Client: My target is a putative HNHc nuclease from Fusobacterium mortiferum, possibly just one domain of it. The site spans helices and adjoining loops.

The target sequence: MERITEKQRRYIFVLVRNYADLTKYTPEEAREILTIIYCHQNSVPSFSLSDCSQERASDFIEFILKYTEEWGK

My starting antibody Fv: VH: EVQLQQSGAELVKAGASVKLSCPASGLTILDHPMHWVKQRPEQGLEWIGRIAPALGKAKFDPKFQGKATITADTSSNTAYLQLSSLTSEDTAVYYCARAYLNAMDYWGQGTTLTVSS VL: DIQMTQSSSSFSVSLGDRVTITCKATEDLKNWLAWYQQKPGSAPRLLISGASKLQTGVPSRFSGSGSGKDYTLSITSLQTEDVATYYCQQTYSLPFTFGGGTKLEIK

Predicted starting complex, target first:
């Protein structure tokens, strides 16, 4: 099973920070909120961005992109 | 259909506390921030604060710090506003609203609070 | 805190008019501005978000424009149901403050 790459982790951090800036949450709050919502909507157990599968990380990236897509439109 | 069905009117004595409820149907409050807005008679809208129900963490306009407490119960899908040490200045209609990225796209009908001496 | 100023507290208007309501902020909002309509006895209704994004179900005679610190809500061909109070709200920086409101009155 392939583990999350540093490239994926950095990109998730960029997306989380963008959400934080737009909502005025702290980056830690934003990461936590996005993770909780993702897990609830997709019926998956909690996971760590420090050590998860590449598939999980890719799916989380897609979630954040879609969840935040309507910003500023 | 999305509905925020706020609790009924309250008449409360000065010095007391009150807790207003905002049960939601047709949406899951876990997924979006919930905001509270005050409107005194014949006056404009004042933003009180918001809660992130996923965290149970609220932020307030400094004018309401110490006056207002905002909570959420995701199991009952309900947001709450508690107001303490009531004075005549707290007499107002209080609205809850669901926000999508900070714009309030669904509003409750409002709860009228009257504070008596 | 960002202060929001609406230029007039009220306008006297006629049916069919083009009406323009302005909203000024003390800081650049980067288009993070919403407009709401409120009729007596009712909750506010979101009309526009992101300065110019018309909410679903809002008539196309409503439009939003502006940038920086200066924003405008326009109503073309005013209808009787548009008689209401209109509020702007900045959604850029906590606390998310409202303008004072602009009431439209017929005549």
């Amino acid at each position: 099973m392939e583990r999350i790459t540093e490239k994926q982790r950095r990109y998730i951090f960029v997306l989380v920070r963008n959400y934080a800036d737009l909502t005025k949450y702290t980056p830690e709050e934003a990461r936590e909120i996005l993770t909780i919502i993702y897990c609830h909507q997709n019926s998956v157990p909690s996971f760590s961005l420090s050590d998860c599968s590449q598939e999980r990380a890719s799916d989380f990236i897609e979630f954040i992109l879609k969840y935040t897509e309507e910003w500023g439109k | 259909e999305v509905q925020l069905q706020q609790s009924g009117a309250e008449l409360v004595k000065a010095g007391a506390s009150v807790k207003l409820s905002c049960p939601a149907s047709g949406l899951t409050i876990l997924d979006h921030p919930m905001h509270w807005v005050k409107q005194r008679p014949e006056q404009g809208l004042e933003w009180i604060g918001r809660i992130a129900p996923a965290l149970g963490k609220a932020k307030f306009d400094p004018k309401f710090q110490g006056k207002a407490t905002i909570t959420a119960d995701t199991s009952s899908n309900t947001a709450y506003l508690q107001l303490s040490s009531l004075t005549s200045e707290d007499t107002a209609v209080y609205y809850c609203a669901r926000a999508y990225l900070n714009a309030m796209d669904y509003w409750g009908q409002g709860t009228t609070l009257t504070v008596s001496s | 805190d960002i202060q929001m100023t609406q230029s007039s507290s009220s306008f006297s208007v006629s049916l069919g008019d083009r009406v323009t309501i302005t909203c000024k902020a003390t800081e650049d909002l980067k288009n993070w501005l919403a407009w709401y309509q409120q009729k007596p006895g009712s909750a506010p209704r979101l009309l526009i978000s992101g300065a110019s994004k018309l909410q679903t179900g809002v008539p196309s005679r409503f439009s939003g424009s502006g940038s920086g610190k200066d924003y405008t809500l326009s109503i073309t061909s005013l209808q009787t149901e548009d008689v209401a109070t209109y509020y702007c709200q900045q959604t850029y920086s906590l606390p998310f403050t409202f303008g004072g409101g602009t009431k439209l009155e017929i005549k």

Consultant: I number each chain sequentially, and residues not marked heavy or light belong to the target. All structures and effects here are computational forecasts, which real binding may not follow. Each mutant is compared with the parent sequence, the best design so far.

Client: Heavy A54, in CDR-H2, rests against I36. Does heavy A54N leave affinity intact?

Consultant: No, predicted affinity drops sharply, and no reliable pose emerges. A polar amide probably suits this hydrophobic patch poorly.

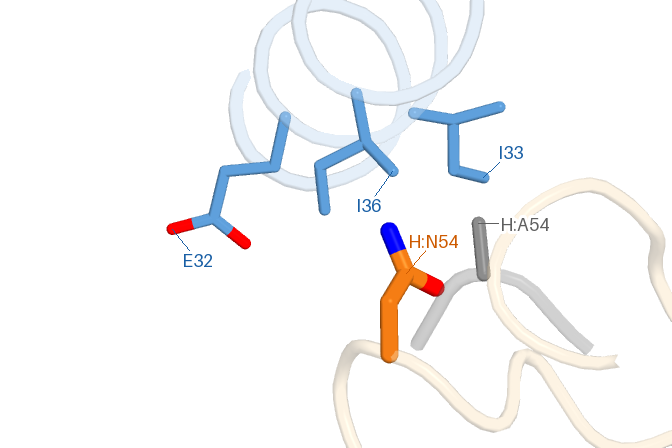
Heavy A54N near E32, I33 and I36, with the old side chain gray, the new one orange and target residues blue. In every panel, a dashed line is a polar contact in that particular model; the discussion ignores those that don't recur across predictions.

Client: Light K53, in CDR-L2, hydrogen-bonds to the G72 backbone. Light K53E: keep or toss?

Consultant: Toss; predicted binding worsens. Glutamate lies against K73, but cannot donate the hydrogen bond, which may explain the loss.

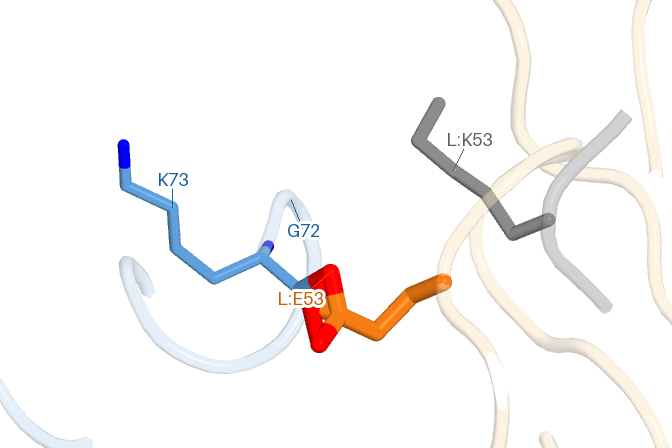
Light K53E beside G72 and K73.

Client: Heavy L30 touches H40, the heavy D31 backbone bonds to Y67, and heavy R50 contacts Y25 and the T23 and K24 backbones. Does heavy L30W/D31G/R50M with light K53E weaken binding?

Consultant: Yes, in the model. Heavy W30 reaches I36, I37 and H40, and heavy G31 bonds to Y19, but heavy M50 only grazes the target and light E53 disengages. Light K53E, already unfavorable alone, may contribute.

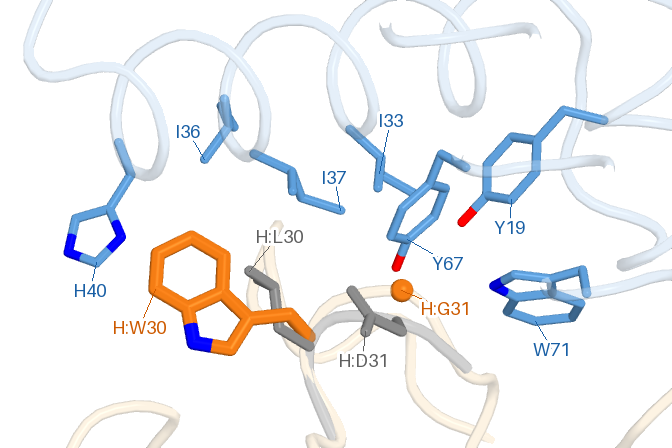
Heavy D31G and L30W near Y19, I36, I37, H40 and Y67, with the old binder overlaid on the new pose.

Client: Heavy L55, in CDR-H2, lies against E29, E32 and I33. Does the heavy L55R mutant lose affinity?

Consultant: Yes, a loss is predicted. Arginine meets I36 instead of pairing with either glutamate. Leucine's nonpolar fit seems more useful here than a positive charge.

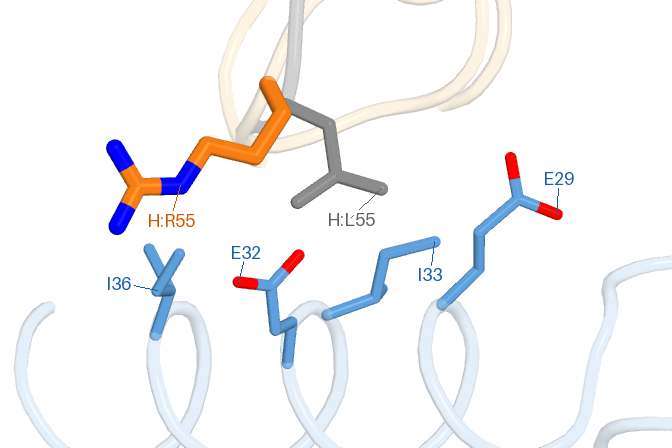
Heavy L55R among E29, E32, I33 and I36.

Client: Does heavy R50T alone, replacing the arginine beside T23, K24 and Y25, leave affinity intact?

Consultant: Yes, predicted affinity holds, though the parent sequence stays. Threonine just brushes Y25, while heavy K59 picks up the K24 backbone, perhaps compensating.

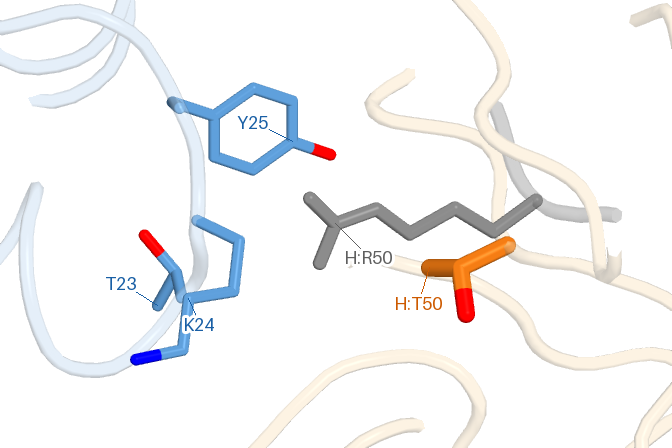
Heavy R50T beside T23, K24 and Y25.

Client: Heavy N102, in CDR-H3, skims L22 and T23. Heavy N102S: keep or toss?

Consultant: Keep; predicted binding improves, making this the parent sequence. Serine itself makes little contact, but heavy P33 now meets Y25 and light W32 meets D21. The smaller residue may let its neighbors settle closer.

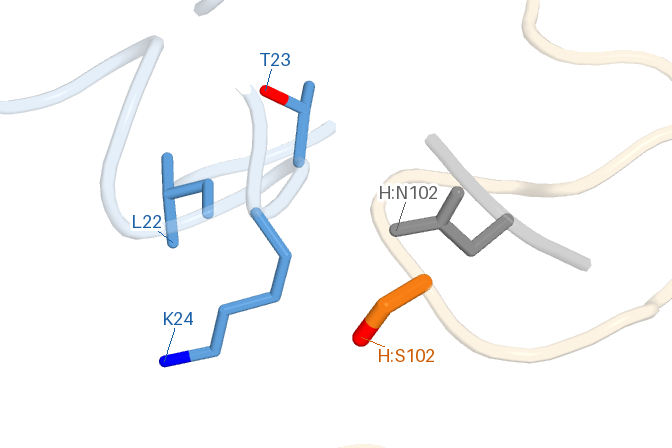
Heavy N102S near L22, T23 and K24.

Client: Heavy D31, in CDR-H1, bonds to Y67 through its backbone. Does heavy D31N weaken binding?

Consultant: No, modelled binding looks unaffected, so the parent sequence stands. The backbone bond survives, apparently needing no negative charge.

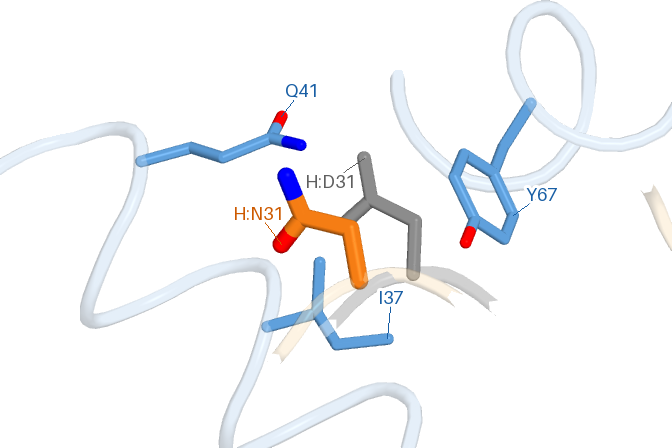
Heavy D31N near I37, Q41 and Y67.

Client: Heavy R50 holds the stretch from T23 to Y25, and light F96, in CDR-L3, touches K24. Does heavy R50K with light F96Y lose affinity?

Consultant: Yes, it is expected to. Lysine retains T23 and Y25 but misses the K24 backbone, while tyrosine still touches K24. Light W32 leaves D21 and K24, and heavy P33 leaves Y25. That looser packing may matter, but I cannot single out either mutation.

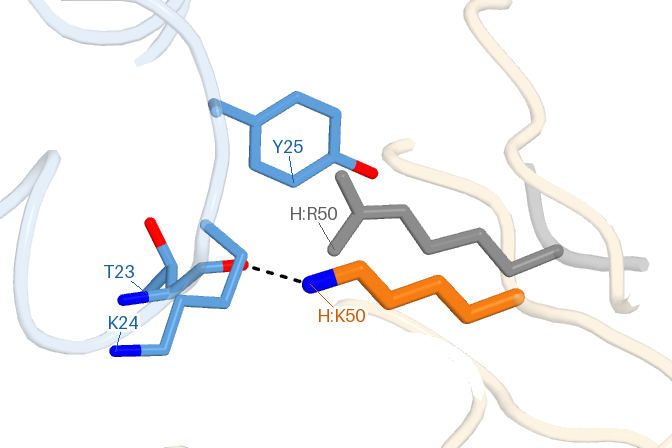
Heavy R50K beside T23, K24 and Y25.

Client: Heavy H32 touches W71, and heavy A54 now touches I33. Heavy Y100 lies on W71 and bonds to the E70 and W71 backbones, while light Y92 grazes K24. Does heavy H32Y/A54L/Y100F with light Y92H leave affinity intact?

Consultant: Predicted affinity actually increases, and this becomes the parent sequence. Heavy L54 covers I33, I36 and I37, heavy Y32 stays on W71, and heavy F100 lies against E70 and W71. Light H92 makes a backbone hydrogen bond to K24, and heavy K57 gains a salt bridge with E32. Better hydrophobic coverage is a plausible reason, though the credit belongs to the set.

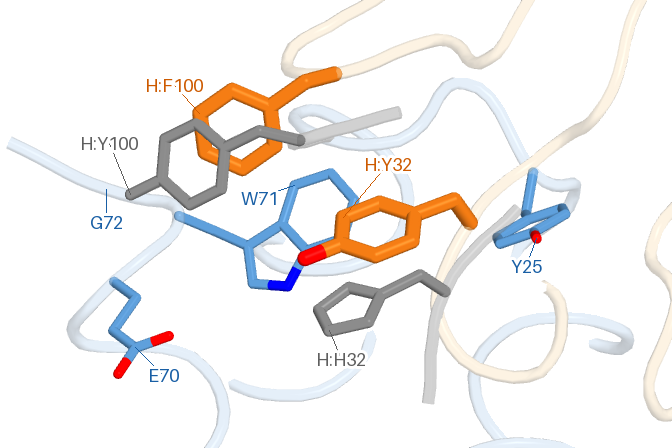
Heavy Y100F and H32Y near Y25, E70, W71 and G72.

Client: Heavy D31 bonds to Y67, heavy L54 covers the isoleucines, light W32 touches D21 and K24, and light F96 touches K24. Heavy D31M/L54W with light W32E/F96D: keep or toss?

Consultant: Toss; predicted binding is much worse, and the pose moves. Heavy M31 reaches Y19, I37 and Y67, heavy W54 adds H40, and light E32 pairs with K24. But light D96 has no lasting contact, and the salt bridges to E29 and E32 vanish. Stripping aromatic rings from around K24 or adding bulk elsewhere could be responsible.

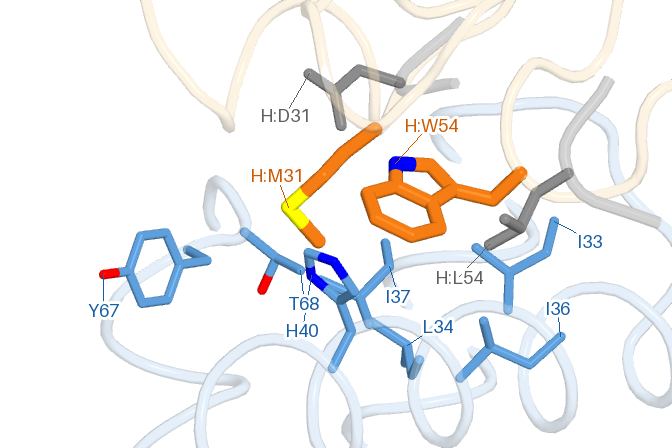
Heavy D31M and L54W near I33, I36, I37, H40 and Y67.

Client: Heavy T28, in CDR-H1, has no stable contact, and heavy L101, in CDR-H3, touches L22 and W71. Does heavy T28I/L101H weaken binding?

Consultant: No, it is predicted to strengthen it, so both join the parent sequence. Histidine keeps leucine's contacts and adds a hydrogen bond to the W71 backbone, while isoleucine stays off the target. That points toward the histidine, although neither mutation appears alone.

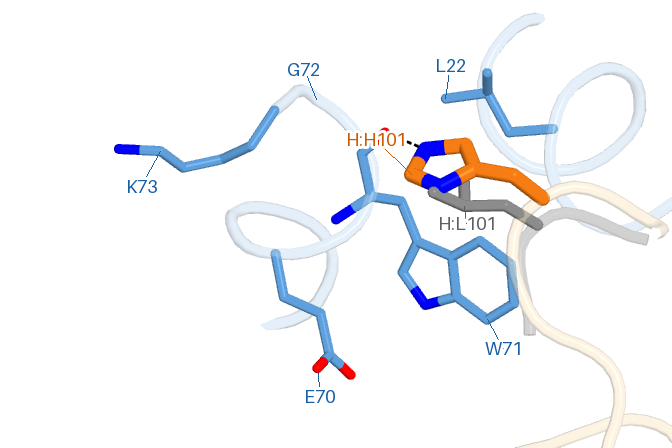
Heavy L101H among L22, E70, W71, G72 and K73.

Client: Heavy P33, in CDR-H1, sits against Y25. Does the heavy P33Y mutant lose affinity?

Consultant: Yes, heavily, by prediction, with no dependable pose. Tyrosine may be too large, or the loop may need proline's rigidity.

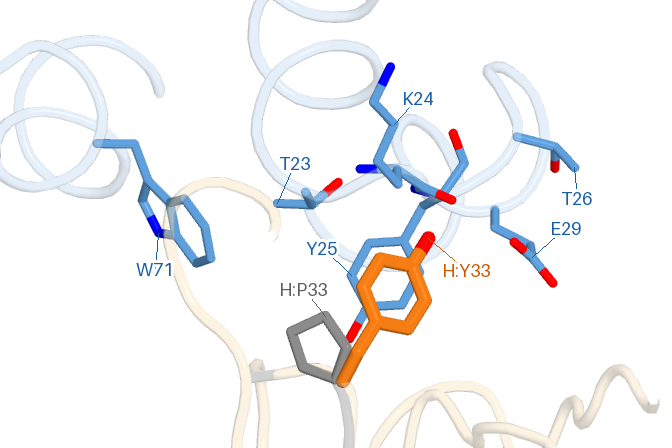
Heavy P33Y overlaid on the earlier pose, near T23, K24, Y25 and W71.

Client: Heavy P53, in CDR-H2, brushes Y25, and heavy F100 lies on E70 and W71. Does heavy P53V/F100Y leave affinity intact?

Consultant: No, computed affinity falls steeply. Valine makes no lasting contact, tyrosine keeps only W71, and the heavy D31 and Y32 bonds to Y67 and E70 disappear. Since earlier designs accommodate heavy Y100, I suspect the lost proline, without proof.

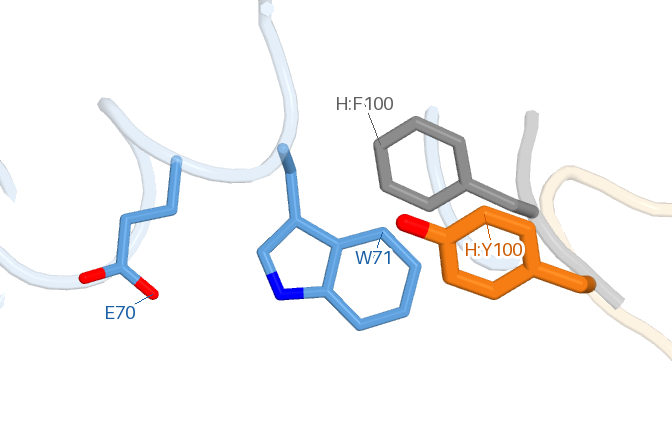
Heavy F100Y beside E70 and W71.

Client: Heavy A52, also in CDR-H2, presses on Y25. Heavy A52G: keep or toss?

Consultant: Toss; modelled binding worsens greatly. Glycine hardly reaches Y25. Removing the methyl probably leaves a gap and loosens the loop.

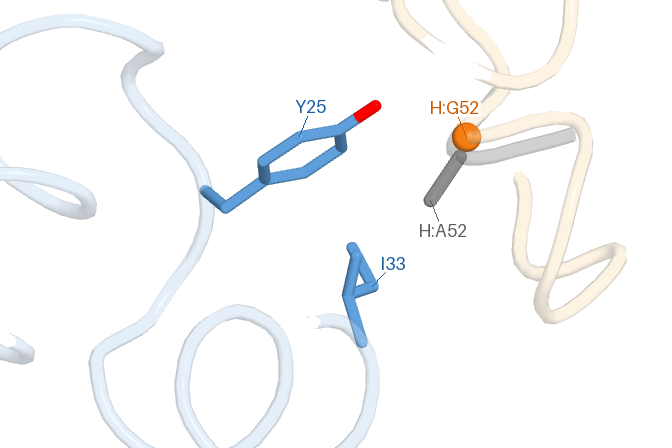
Heavy A52G near Y25 and I33.

Client: Heavy D31 engages Y67, heavy L54 the isoleucines, heavy F100 E70 and W71, and heavy H101 L22 and W71. Does heavy D31G/L54A/F100R/H101L weaken binding?

Consultant: Yes, severely, in the model. Glycine and arginine make hydrogen bonds to Y67 and E70 respectively, but alanine gives up I37, leucine cannot bond to the W71 backbone, and heavy Y32 leaves E70. These losses probably add up.

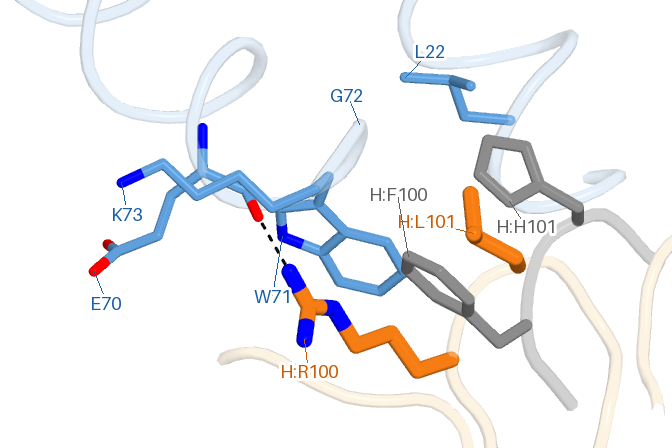
Heavy H101L and F100R near L22, E70, W71 and G72.

Client: Does heavy F100H alone, changing the ring against E70 and W71, lose affinity?

Consultant: No, predicted affinity is preserved, and the parent sequence stays. Histidine lies on W71 and bonds to its backbone, while heavy H101 gains G72, perhaps offsetting the lost E70 contacts.

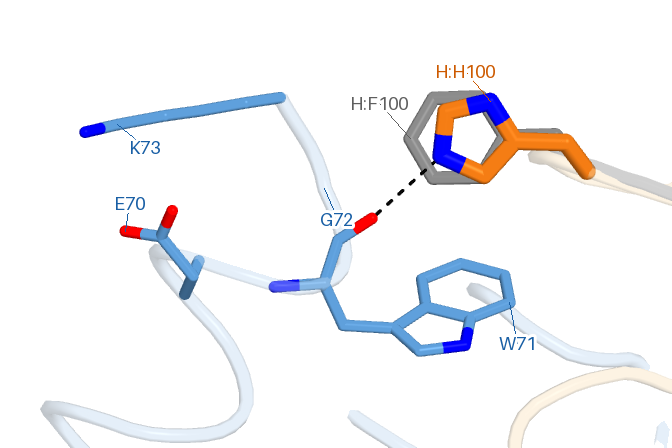
Heavy F100H beside E70, W71, G72 and K73.

Client: Heavy Y32 bonds to E70 and leans on E70 and W71, while heavy P53 skims Y25. Does heavy Y32A/P53D leave affinity intact?

Consultant: No, a large drop is predicted. Alanine retains only W71, aspartate finds no steady partner, and heavy L54 slips off I33 and I36. Losing the ring, reshaping CDR-H2, or both could explain it.

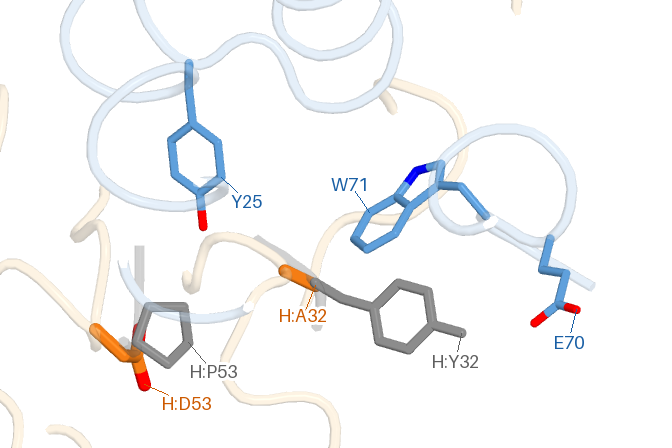
Heavy Y32A and P53D near Y25, E70 and W71.

Client: Which design comes out best?

Consultant: The one carrying heavy T28I/H32Y/A54L/Y100F/L101H/N102S and light Y92H. It is predicted to bind far better than the start, with a confidently modelled interface.

Its sequence: VH: EVQLQQSGAELVKAGASVKLSCPASGLIILDYPMHWVKQRPEQGLEWIGRIAPLLGKAKFDPKFQGKATITADTSSNTAYLQLSSLTSEDTAVYYCARAFHSAMDYWGQGTTLTVSS VL: DIQMTQSSSSFSVSLGDRVTITCKATEDLKNWLAWYQQKPGSAPRLLISGASKLQTGVPSRFSGSGSGKDYTLSITSLQTEDVATYYCQQTHSLPFTFGGGTKLEIK

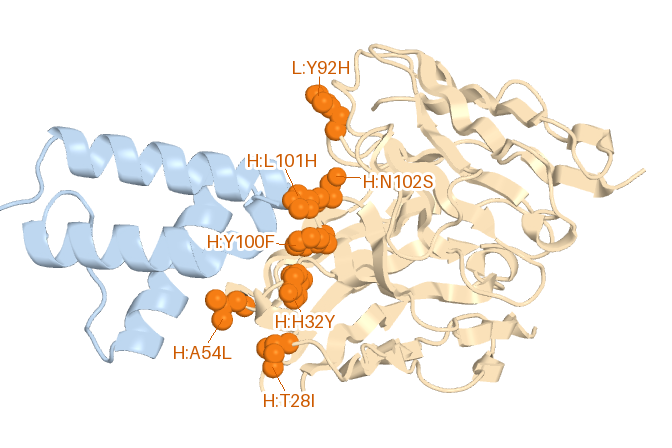
The whole final complex, with the target pale blue, the binder pale orange and side chains that differ from the start as orange spheres.

Client: What does this target want from a binder?

Consultant: The predictions favor leucines at heavy 54 and 55 over the helix bearing I33, I36 and I37, and compact heavy P33 and A52 against Y25. Around E70 and W71 they favor rings: heavy Y32, phenylalanine or histidine at heavy 100, and heavy H101, which also bonds to the backbone. Near K24 they favor a small heavy S102, with light W32, H92 and F96. Heavy R50 and K57 pair with E29 and E32, and heavy D31 meets Y67, though heavy R50T and D31N look tolerated in earlier designs.

They argue against asparagine at heavy 54, arginine at heavy 55, tyrosine at heavy 33, glycine at heavy 52 and glutamate at light 53. Replacing heavy P53 or putting acids in place of the light chain aromatics also looks risky, though that evidence comes only from combined mutations.